The target is an HTH LysR-type domain-containing protein from a Clostridiales bacterium. The binding site is a largely helical surface, edged by loops, where hydrophobic patches lie among charged side chains. The binder is a 120-residue nanobody.

Every structure and binding outcome here comes from computation, not experiment. Residues are numbered sequentially along each chain, without an antibody numbering scheme.

Target sequence: MYTKVRVTLRNDDCEHEGHGFGRGIELLLAGVERHGSLNRAAKEMGMAYSKAWRIIKQAEEEFHIELLSRDGPHGSTLTEEGRVLFGRYVEMLHAAEQGALAVFDKYYKDIR

Starting nanobody: QVQLVESGGGLVQAGGSLRLSCAASGSISSLYRMGWYRQAPGKQREVVATSILDLFTKYADSVKGRFTISRDNDKNTVDLQMNNLKPEDTADYYCRAEEVRTIDSSYIYWGQGTQVTVSS

Backbone model:
Amino acid sequence: MYTKVRVTLRNDDCEHEGHGFGRGIELLLAGVERHGSLNRAAKEMGMAYSKAWRIIKQAEEEFHIELLSRDGPHGSTLTEEGRVLFGRYVEMLHAAEQGALAVFDKYYKDIR
Amino acid sequence: QVQLVESGGGLVQAGGSLRLSCAASGSISSLYRMGWYRQAPGKQREVVATSILDLFTKYADSVKGRFTISRDNDKNTVDLQMNNLKPEDTADYYCRAEEVRTIDSSYIYWGQGTQVTVSS
């Protein structure tokens, strides 16, 4: 038995029905950091490149920042703003996971 | 499945140093989030350090400036360098990893732990 936690960061001044910053964008940005390519990051996730691009652009619009910058015809890198937002998101996710683990350990760590 | 095995624990004098290693049965390059946790007697498990590639690193406030998490691709380990050790660092130390296979499919692995004892 184990827990998984999901966190979604939303901008409450945004009126469109975007998806915010969640697991999908987390993994896409990590994939760009690893590969230097959104196309490679999307393939790694089993996601069409056009969908990955749309998800990124929707988040950029929601948060009024750029998450990625182009690095040639097919290359991408994280912006400084993208790195900061990624870090804040991961801190929130980590805090939620640690809270869940503390409760999980209270009830399930020593089950016989 | 990925197996994690910690090593490098032991008894050390206050002010000393230890280096913990977490060996993985598969390539550490396939592991997404890596971290070190610790549990002192009678206390809850707490995070010591976490990292995602070169994109994110976070330390517990009590260890900032003293501990460093790193990946060693040559040894295929995730290491925790612990400097200026204090008696309050005494705990069982656990390695944790997340392997991501798809957006909705990830696996969490825990090591068996290694004991660190810091004497004054």

In the starting model, CDR1 meets target E26 and L27, CDR2 covers a patch around target F86 and V90, and CDR3 reaches target R23 and M45. The framework rests against target L101. Each variant is built on the working design, the best so far, and its mutations carry forward only if it improves on that design.

## Variant 1: CDR2 and CDR3

The D54N+L55I+V100F+D104L variant is predicted to be a much weaker binder than the working design. Binder L55 packs against target A30, E33, L78, R83 and F86, while isoleucine reaches only E33. Binder F100 adds target R23 to its contact with L27, and positions 54 and 104 lose their faint contacts. With four simultaneous changes, the loss cannot be assigned to one.

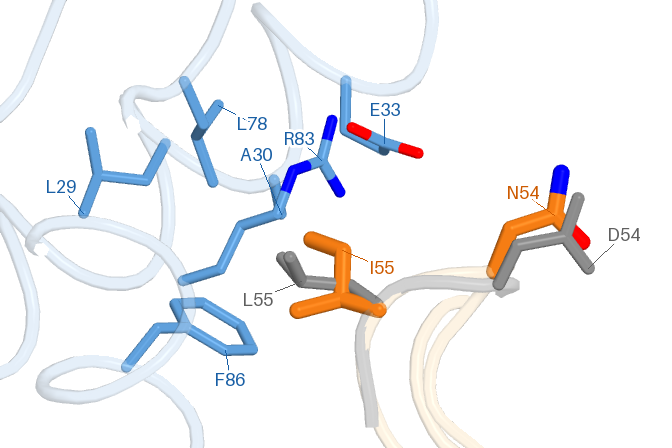
L55I and D54N near target A30, E33 and F86, with old side chains in gray, new ones in orange and target residues in blue. The close-ups each come from a single predicted structure, whose polar contacts are dashed; the text goes by what most predictions agree on, which may be fewer bonds.

## Variant 2: position 98

For E98Y in CDR3, the predicted verdict is a badly impaired binder. The glutamate forms a salt bridge with target R23. Tyrosine still hydrogen-bonds to that arginine and packs against it, but carries no charge. Since this mutation stands alone, the charge pairing probably matters, and a few new contacts elsewhere do not make up for it.

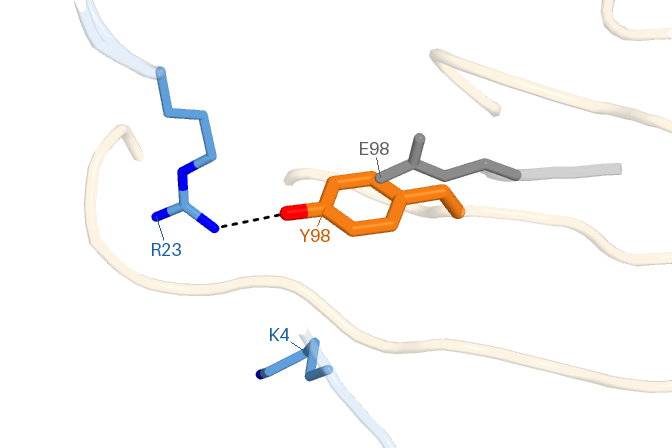
E98Y with target K4 and R23.

## Variant 3: all three loops

The calculations indicate that Y32L+L53Q+E98S strongly disfavors complex formation. The model cannot place this binder reliably, so there are no new contacts to read. The mutations remove the groups that hydrogen-bond to target E26 and pair with target R23, and put a polar side chain where leucine meets target A30 and R34. Any of these could contribute.

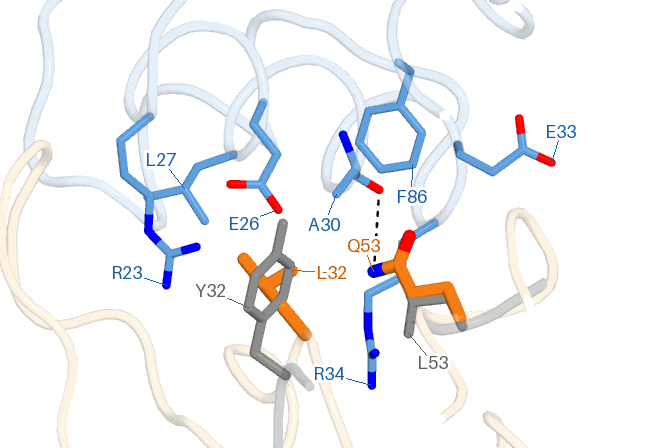
Y32L and L53Q near target E26, L27, A30 and R34.

## Variant 4: position 29

The S29T variant is predicted to bind about as well as the working design. This CDR1 serine only grazes target R34, and threonine makes no lasting contact. An extra methyl group at the rim seems to matter little.

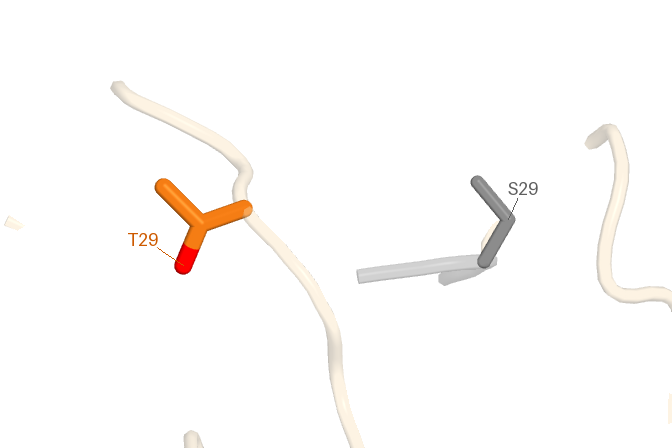
S29T, with the old binder overlaid on the new pose and no target residue close enough to draw.

## Variant 5: position 55

L55I on its own is predicted to give an improved binder, and it joins the working design. The CDR2 isoleucine keeps target A30 and E33 but gives up L78, R83 and F86. The gains come elsewhere: binder R33 packs against target L93, binder Y37 hydrogen-bonds to target E97, and binder V47 makes a backbone hydrogen bond to target Q98.

Isoleucine branches closer to the backbone than leucine, which may let the nanobody settle differently. It also suggests that variant 1 suffered from its other mutations or their combination.

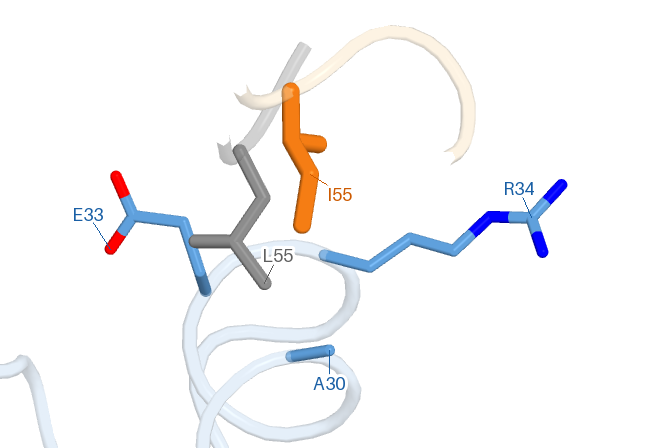
L55I near target A30, E33 and R34, with the old binder overlaid on the new pose.

## Variant 6: CDR2 and position 108

In the model, T50V+I52R+L53W+I108Y strongly disfavors the complex. Binder R52 gains a salt bridge to target E97, and W53 spreads across target L27, A30 and R34. However, valine lacks the hydroxyl that binder T50 offers target H94, position 52 leaves target F86, and Y108 loses isoleucine's packing against target Y2 and K4. The hydrogen bond from binder Y37 to target E97 also goes. The larger side chains may gain their contacts at the expense of the overall fit.

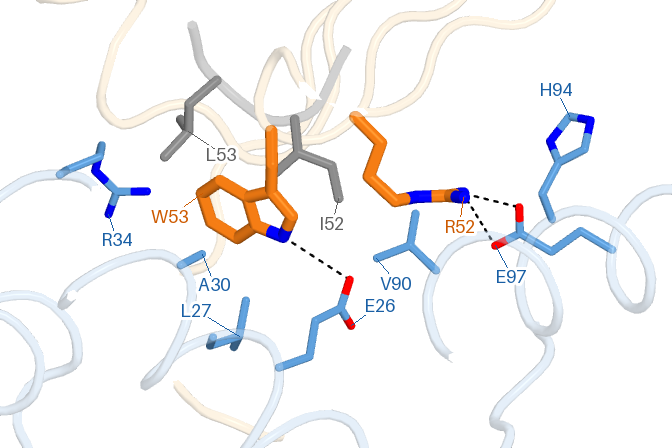
I52R and L53W with target L27, A30, R34, V90 and E97.

## Variant 7: CDR1 and CDR2

The Y32H+L53G+K58V variant is a stronger predicted binder, and all three mutations carry forward. Each makes a side chain smaller. Binder H32 preserves the hydrogen bond to target E26 and the packing against L27, while G53 largely withdraws from target R34. Binder V58 keeps lysine's packing against target V90, E91 and H94 without its salt bridge to E91.

Meanwhile, binder R33 switches its salt bridge from target E97 to E26 and hydrogen-bonds to the backbone of target V5, despite nearing the positive R23. Trimming bulk may permit this rearrangement, though no single mutation can take the credit.

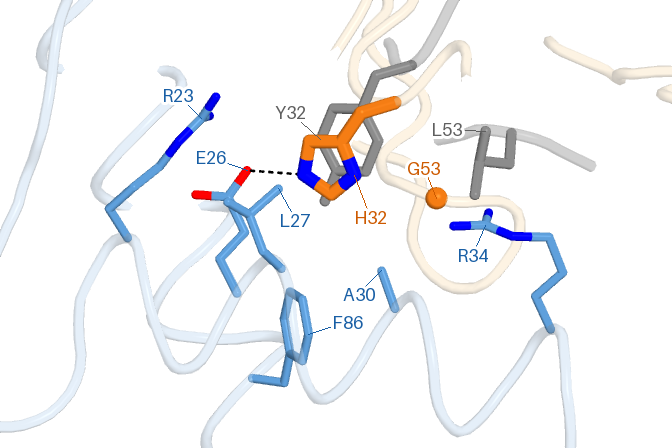
Y32H and L53G near target E26, L27, A30 and R34.

## Variant 8: positions 55, 56 and 102

For I55L+F56Y+T102S, the predicted verdict is an equivalent binder. Leucine at 55 adds target L29 and L78 to its contacts. Tyrosine at 56 keeps phenylalanine's packing against target F86, G87 and V90 but loses R83, and position 102 stays at the fringe of target M45. The effects may cancel, or leucine's earlier disadvantage may depend on its surroundings.

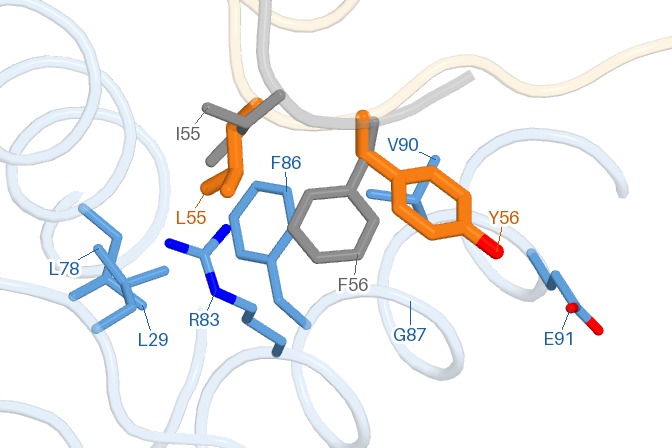
I55L and F56Y with target L29, L78, F86, G87 and V90.

## Variant 9: position 103

The calculations indicate that I103M is neutral toward complex formation. This CDR3 isoleucine packs against target L27 and M47 and shares a backbone hydrogen bond with target M45. Methionine keeps M47, trades L27 for G24 and loses that bond. Either hydrophobic side chain seems to serve.

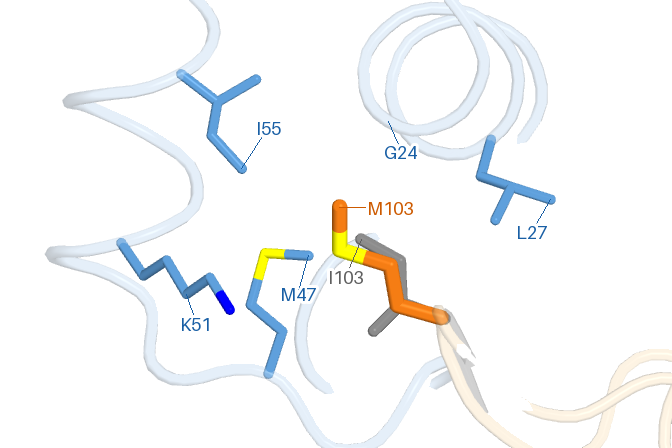
I103M with target G24, L27 and M47.

## Variant 10: position 105

The S105T variant is expected to be essentially no different in binding. Neither side chain at this CDR3 position holds a contact with the target, which likely explains the indifference.

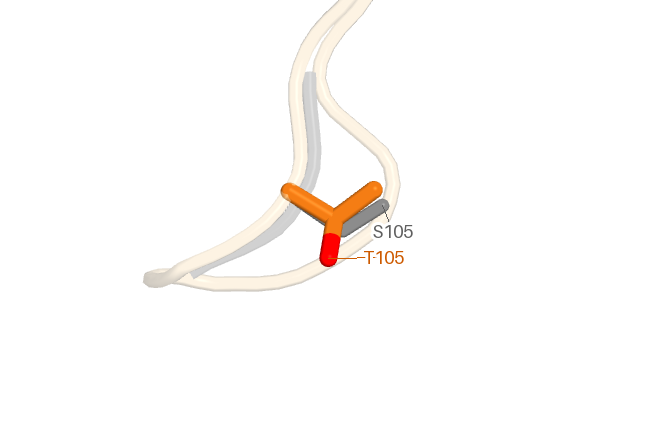
S105T, with no target residue close enough to draw.

## Variant 11: position 54

D54N alone comes out as an equivalent binder in the prediction. Neither aspartate nor asparagine engages the target steadily from this CDR2 position. Elsewhere, a hydrogen bond forms between binder T50 and target H94, but two like-charged pairs also draw close. Removing the charge brings no clear benefit by itself.

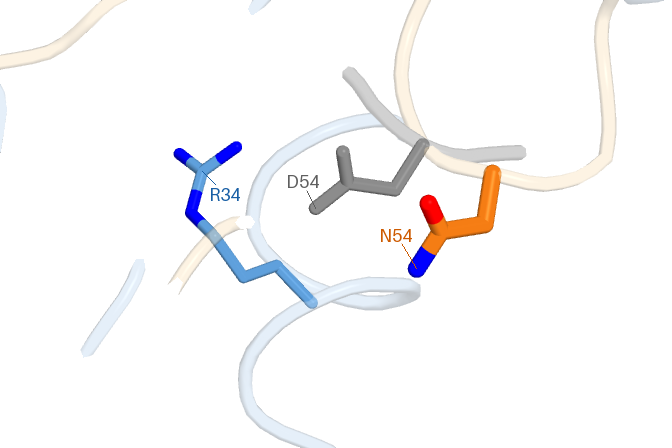
D54N near target R34.

## Variant 12: position 59

Y59A is computed to be neutral toward the complex. Tyrosine and alanine both just brush target H94, and binder R45 regains its packing against target L101. The ring at this end of CDR2 appears dispensable for the interface.

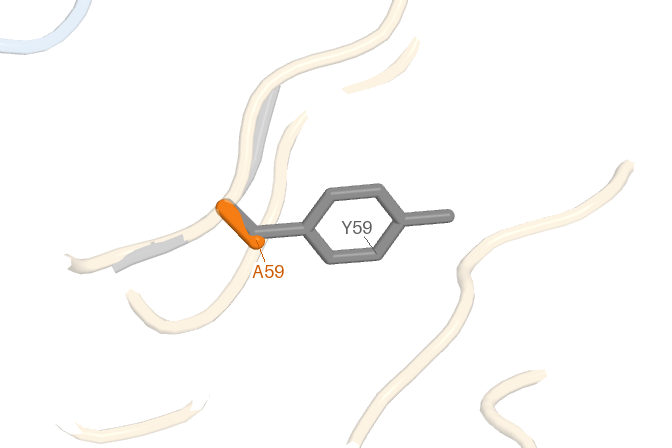
Y59A, with no target residue close enough to draw.

## Variant 13: CDR2 and position 103

The D54N+I55T+Y59A+I103M variant is predicted to bind more strongly and becomes the working design. Binder N54, previously out of contact, now packs against target E33 and R34 and hydrogen-bonds to E33. Binder T55 goes beyond isoleucine's packing, bonding to E33 through both backbone and side chain. Binder A59 remains peripheral, and M103 retains target M47 and the backbone bond to M45.

Three of these mutations are neutral alone, which points toward I55T: threonine keeps isoleucine's branching and adds a hydroxyl suited to glutamate. It is not tested alone, however, and may need N54 beside it.

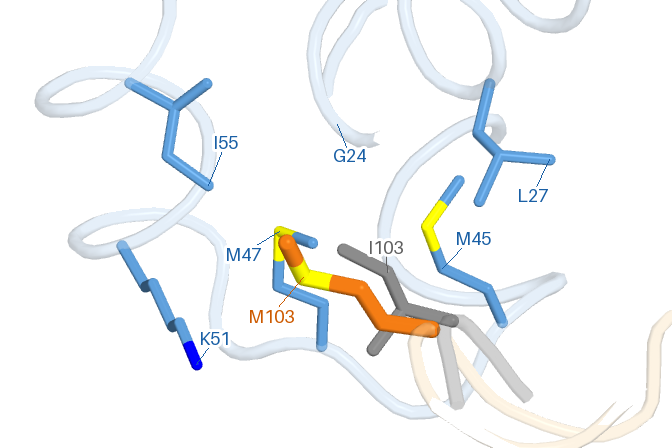
I103M with target G24, L27, M45 and M47.

## Variant 14: positions 33, 58 and 106

For R33Y+V58I+S106G, the predicted verdict is a severely impaired binder. Tyrosine at 33 hydrogen-bonds to target E97 but abandons arginine's salt bridge to E26, bond to the V5 backbone and packing against L93. Binder I58 loses target V90, and G106 keeps only the backbone bond to target K4. Binder N54 and T55 also lose their backbone bonds to target E33. The well-connected arginine is a plausible main loss, but it is not isolated.

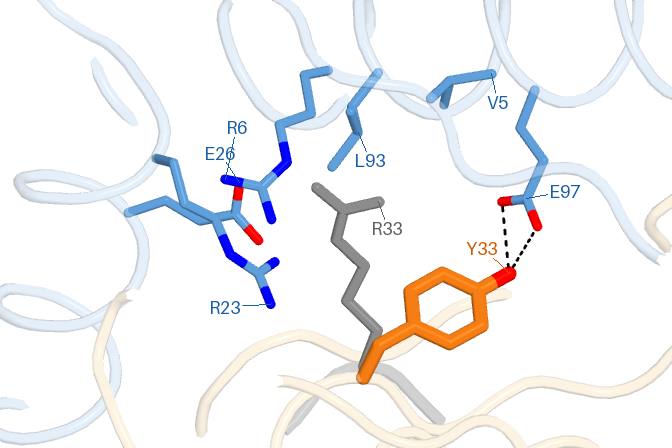
R33Y with target V5, E26, L93 and E97.

## Variant 15: positions 32, 56 and 108

The calculations indicate that H32L+F56M+I108R disfavors complex formation. Leucine at 32 still meets target L27 but cannot hydrogen-bond to E26. Binder F56 spans target E33, L78, R83, F86 and G87, whereas methionine keeps only R83 and F86. Arginine at 108 retains target Y2 but loses K4, perhaps because both are positive. All three positions shed contacts, so the cost may be shared.

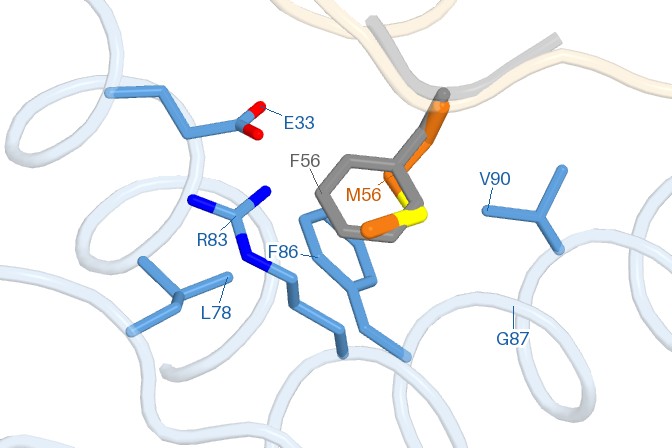
F56M with target E33, L78, R83, F86 and G87.

## Variant 16: position 59

The A59S variant is predicted to match the working design in binding. Serine, like alanine and tyrosine, only skims target H94, and contacts elsewhere shift a little. This position appears tolerant of both size and polarity.

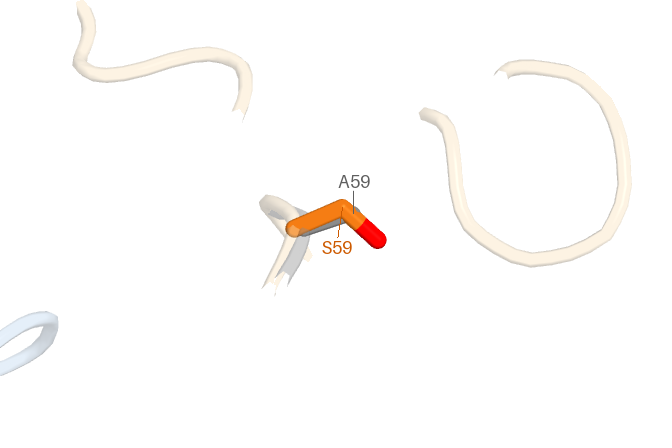
A59S, with no target residue close enough to draw.

## Variant 17: positions 52, 53 and 107

I52Y+G53I+Y107E gives an impaired binder in the prediction. Binder Y52 extends beyond target V90 to E26, F86 and L93, and I53 packs against target E33 and R34. Position 107 loses a marginal contact with target K4. Binder R33, though, loses its hold on target V5, E26 and L93. Because the new tyrosine touches two of those same partners, it may be crowding the arginine out.

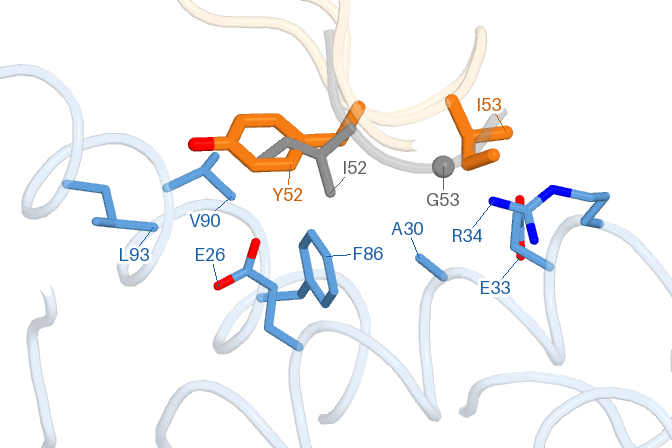
I52Y and G53I with target E26, E33, R34, V90 and L93.

## Variant 18: all three loops

In the model, H32Y+F56L+R96K+S106Q strongly disfavors the complex. Binder Y32 keeps the bond to target E26 and adds A30. Binder L56 gains a backbone bond to target E33 but loses L78, R83 and G87. Binder K96 preserves the salt bridge to target E97 without arginine's bond to the T3 backbone, and Q106 trades serine's hydrogen bonds to target K4 for packing against R23. Binder R33 also lets go of target V5, so a loosened grip on the target's N-terminal segment may contribute.

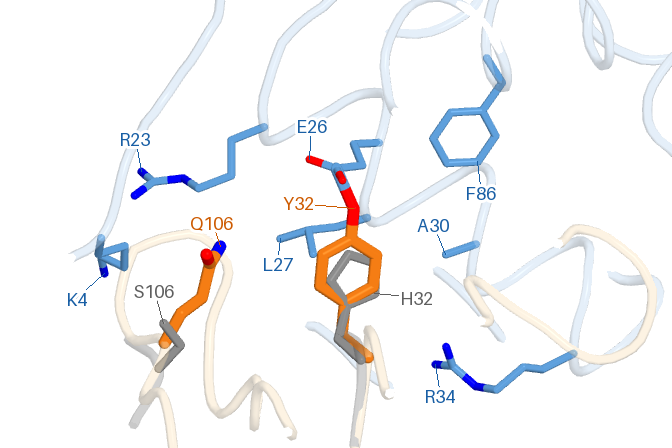
H32Y and S106Q with target K4, R23, E26 and L27.

## Variant 19: positions 53, 55 and 103

The G53L+T55L+M103I variant is a weaker predicted binder than the working design. Binder L53 adds packing against target A30 and E33. Binder L55 touches E33 without threonine's hydrogen bonds, and N54 loses its backbone bond there too. Binder I103 packs against target G24, L27 and M45 but loses M47 and the backbone bond to M45. Since the swap at 103 is neutral in variant 9, the disrupted CDR2 hydrogen bonds are the likelier cause.

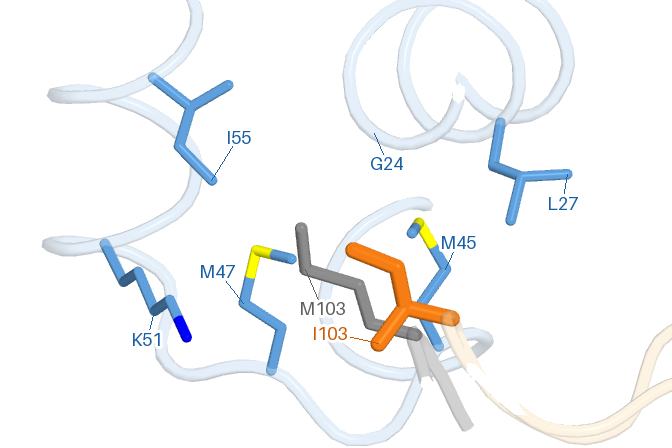
M103I with target G24, L27, M45 and M47.

## The resulting design

The best design overall is variant 13, which differs from the start by Y32H+L53G+D54N+L55T+K58V+Y59A+I103M. It is predicted to bind far better than the starting nanobody, with a confidently modelled interface.

Final nanobody: QVQLVESGGGLVQAGGSLRLSCAASGSISSLHRMGWYRQAPGKQREVVATSIGNTFTVAADSVKGRFTISRDNDKNTVDLQMNNLKPEDTADYYCRAEEVRTMDSSYIYWGQGTQVTVSS

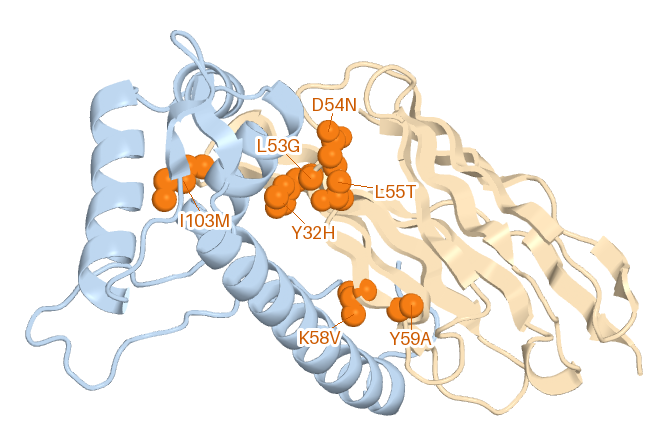
The whole final complex, with the target in pale blue, the binder in pale orange and side chains that differ from the start as orange spheres.

## What the target wants

The predictions favor complementary partners for the target's charged residues. The clearest case is a negative side chain at binder 98, facing target R23. They also favor arginine at binder 33 and a hydrogen-bonding ring at 32, both engaging target E26, and a compact CDR2 with G53, N54 and T55 beside target E33. These latter preferences rest on grouped mutations and are less certain.

For packing, the models favor an aromatic ring at binder 56 against target F86 and G87, modest hydrophobic side chains at 52 and 58 against target V90, and isoleucine or methionine at 103 near target M47. Binder R96, S106 and I108 hold the target's N-terminal segment, while framework Y37, R45 and V47 cover the helix from target H94 to D105. Binder positions 29, 59 and 105 tolerate the substitutions tried.

The predictions argue against removing the charge at binder 98 and, more tentatively, against adding bulk at 52 and 53 or exchanging hydrogen-bonding side chains for purely hydrophobic ones. On this surface, extra local packing tends to be a poor trade when it costs the polar contacts around it.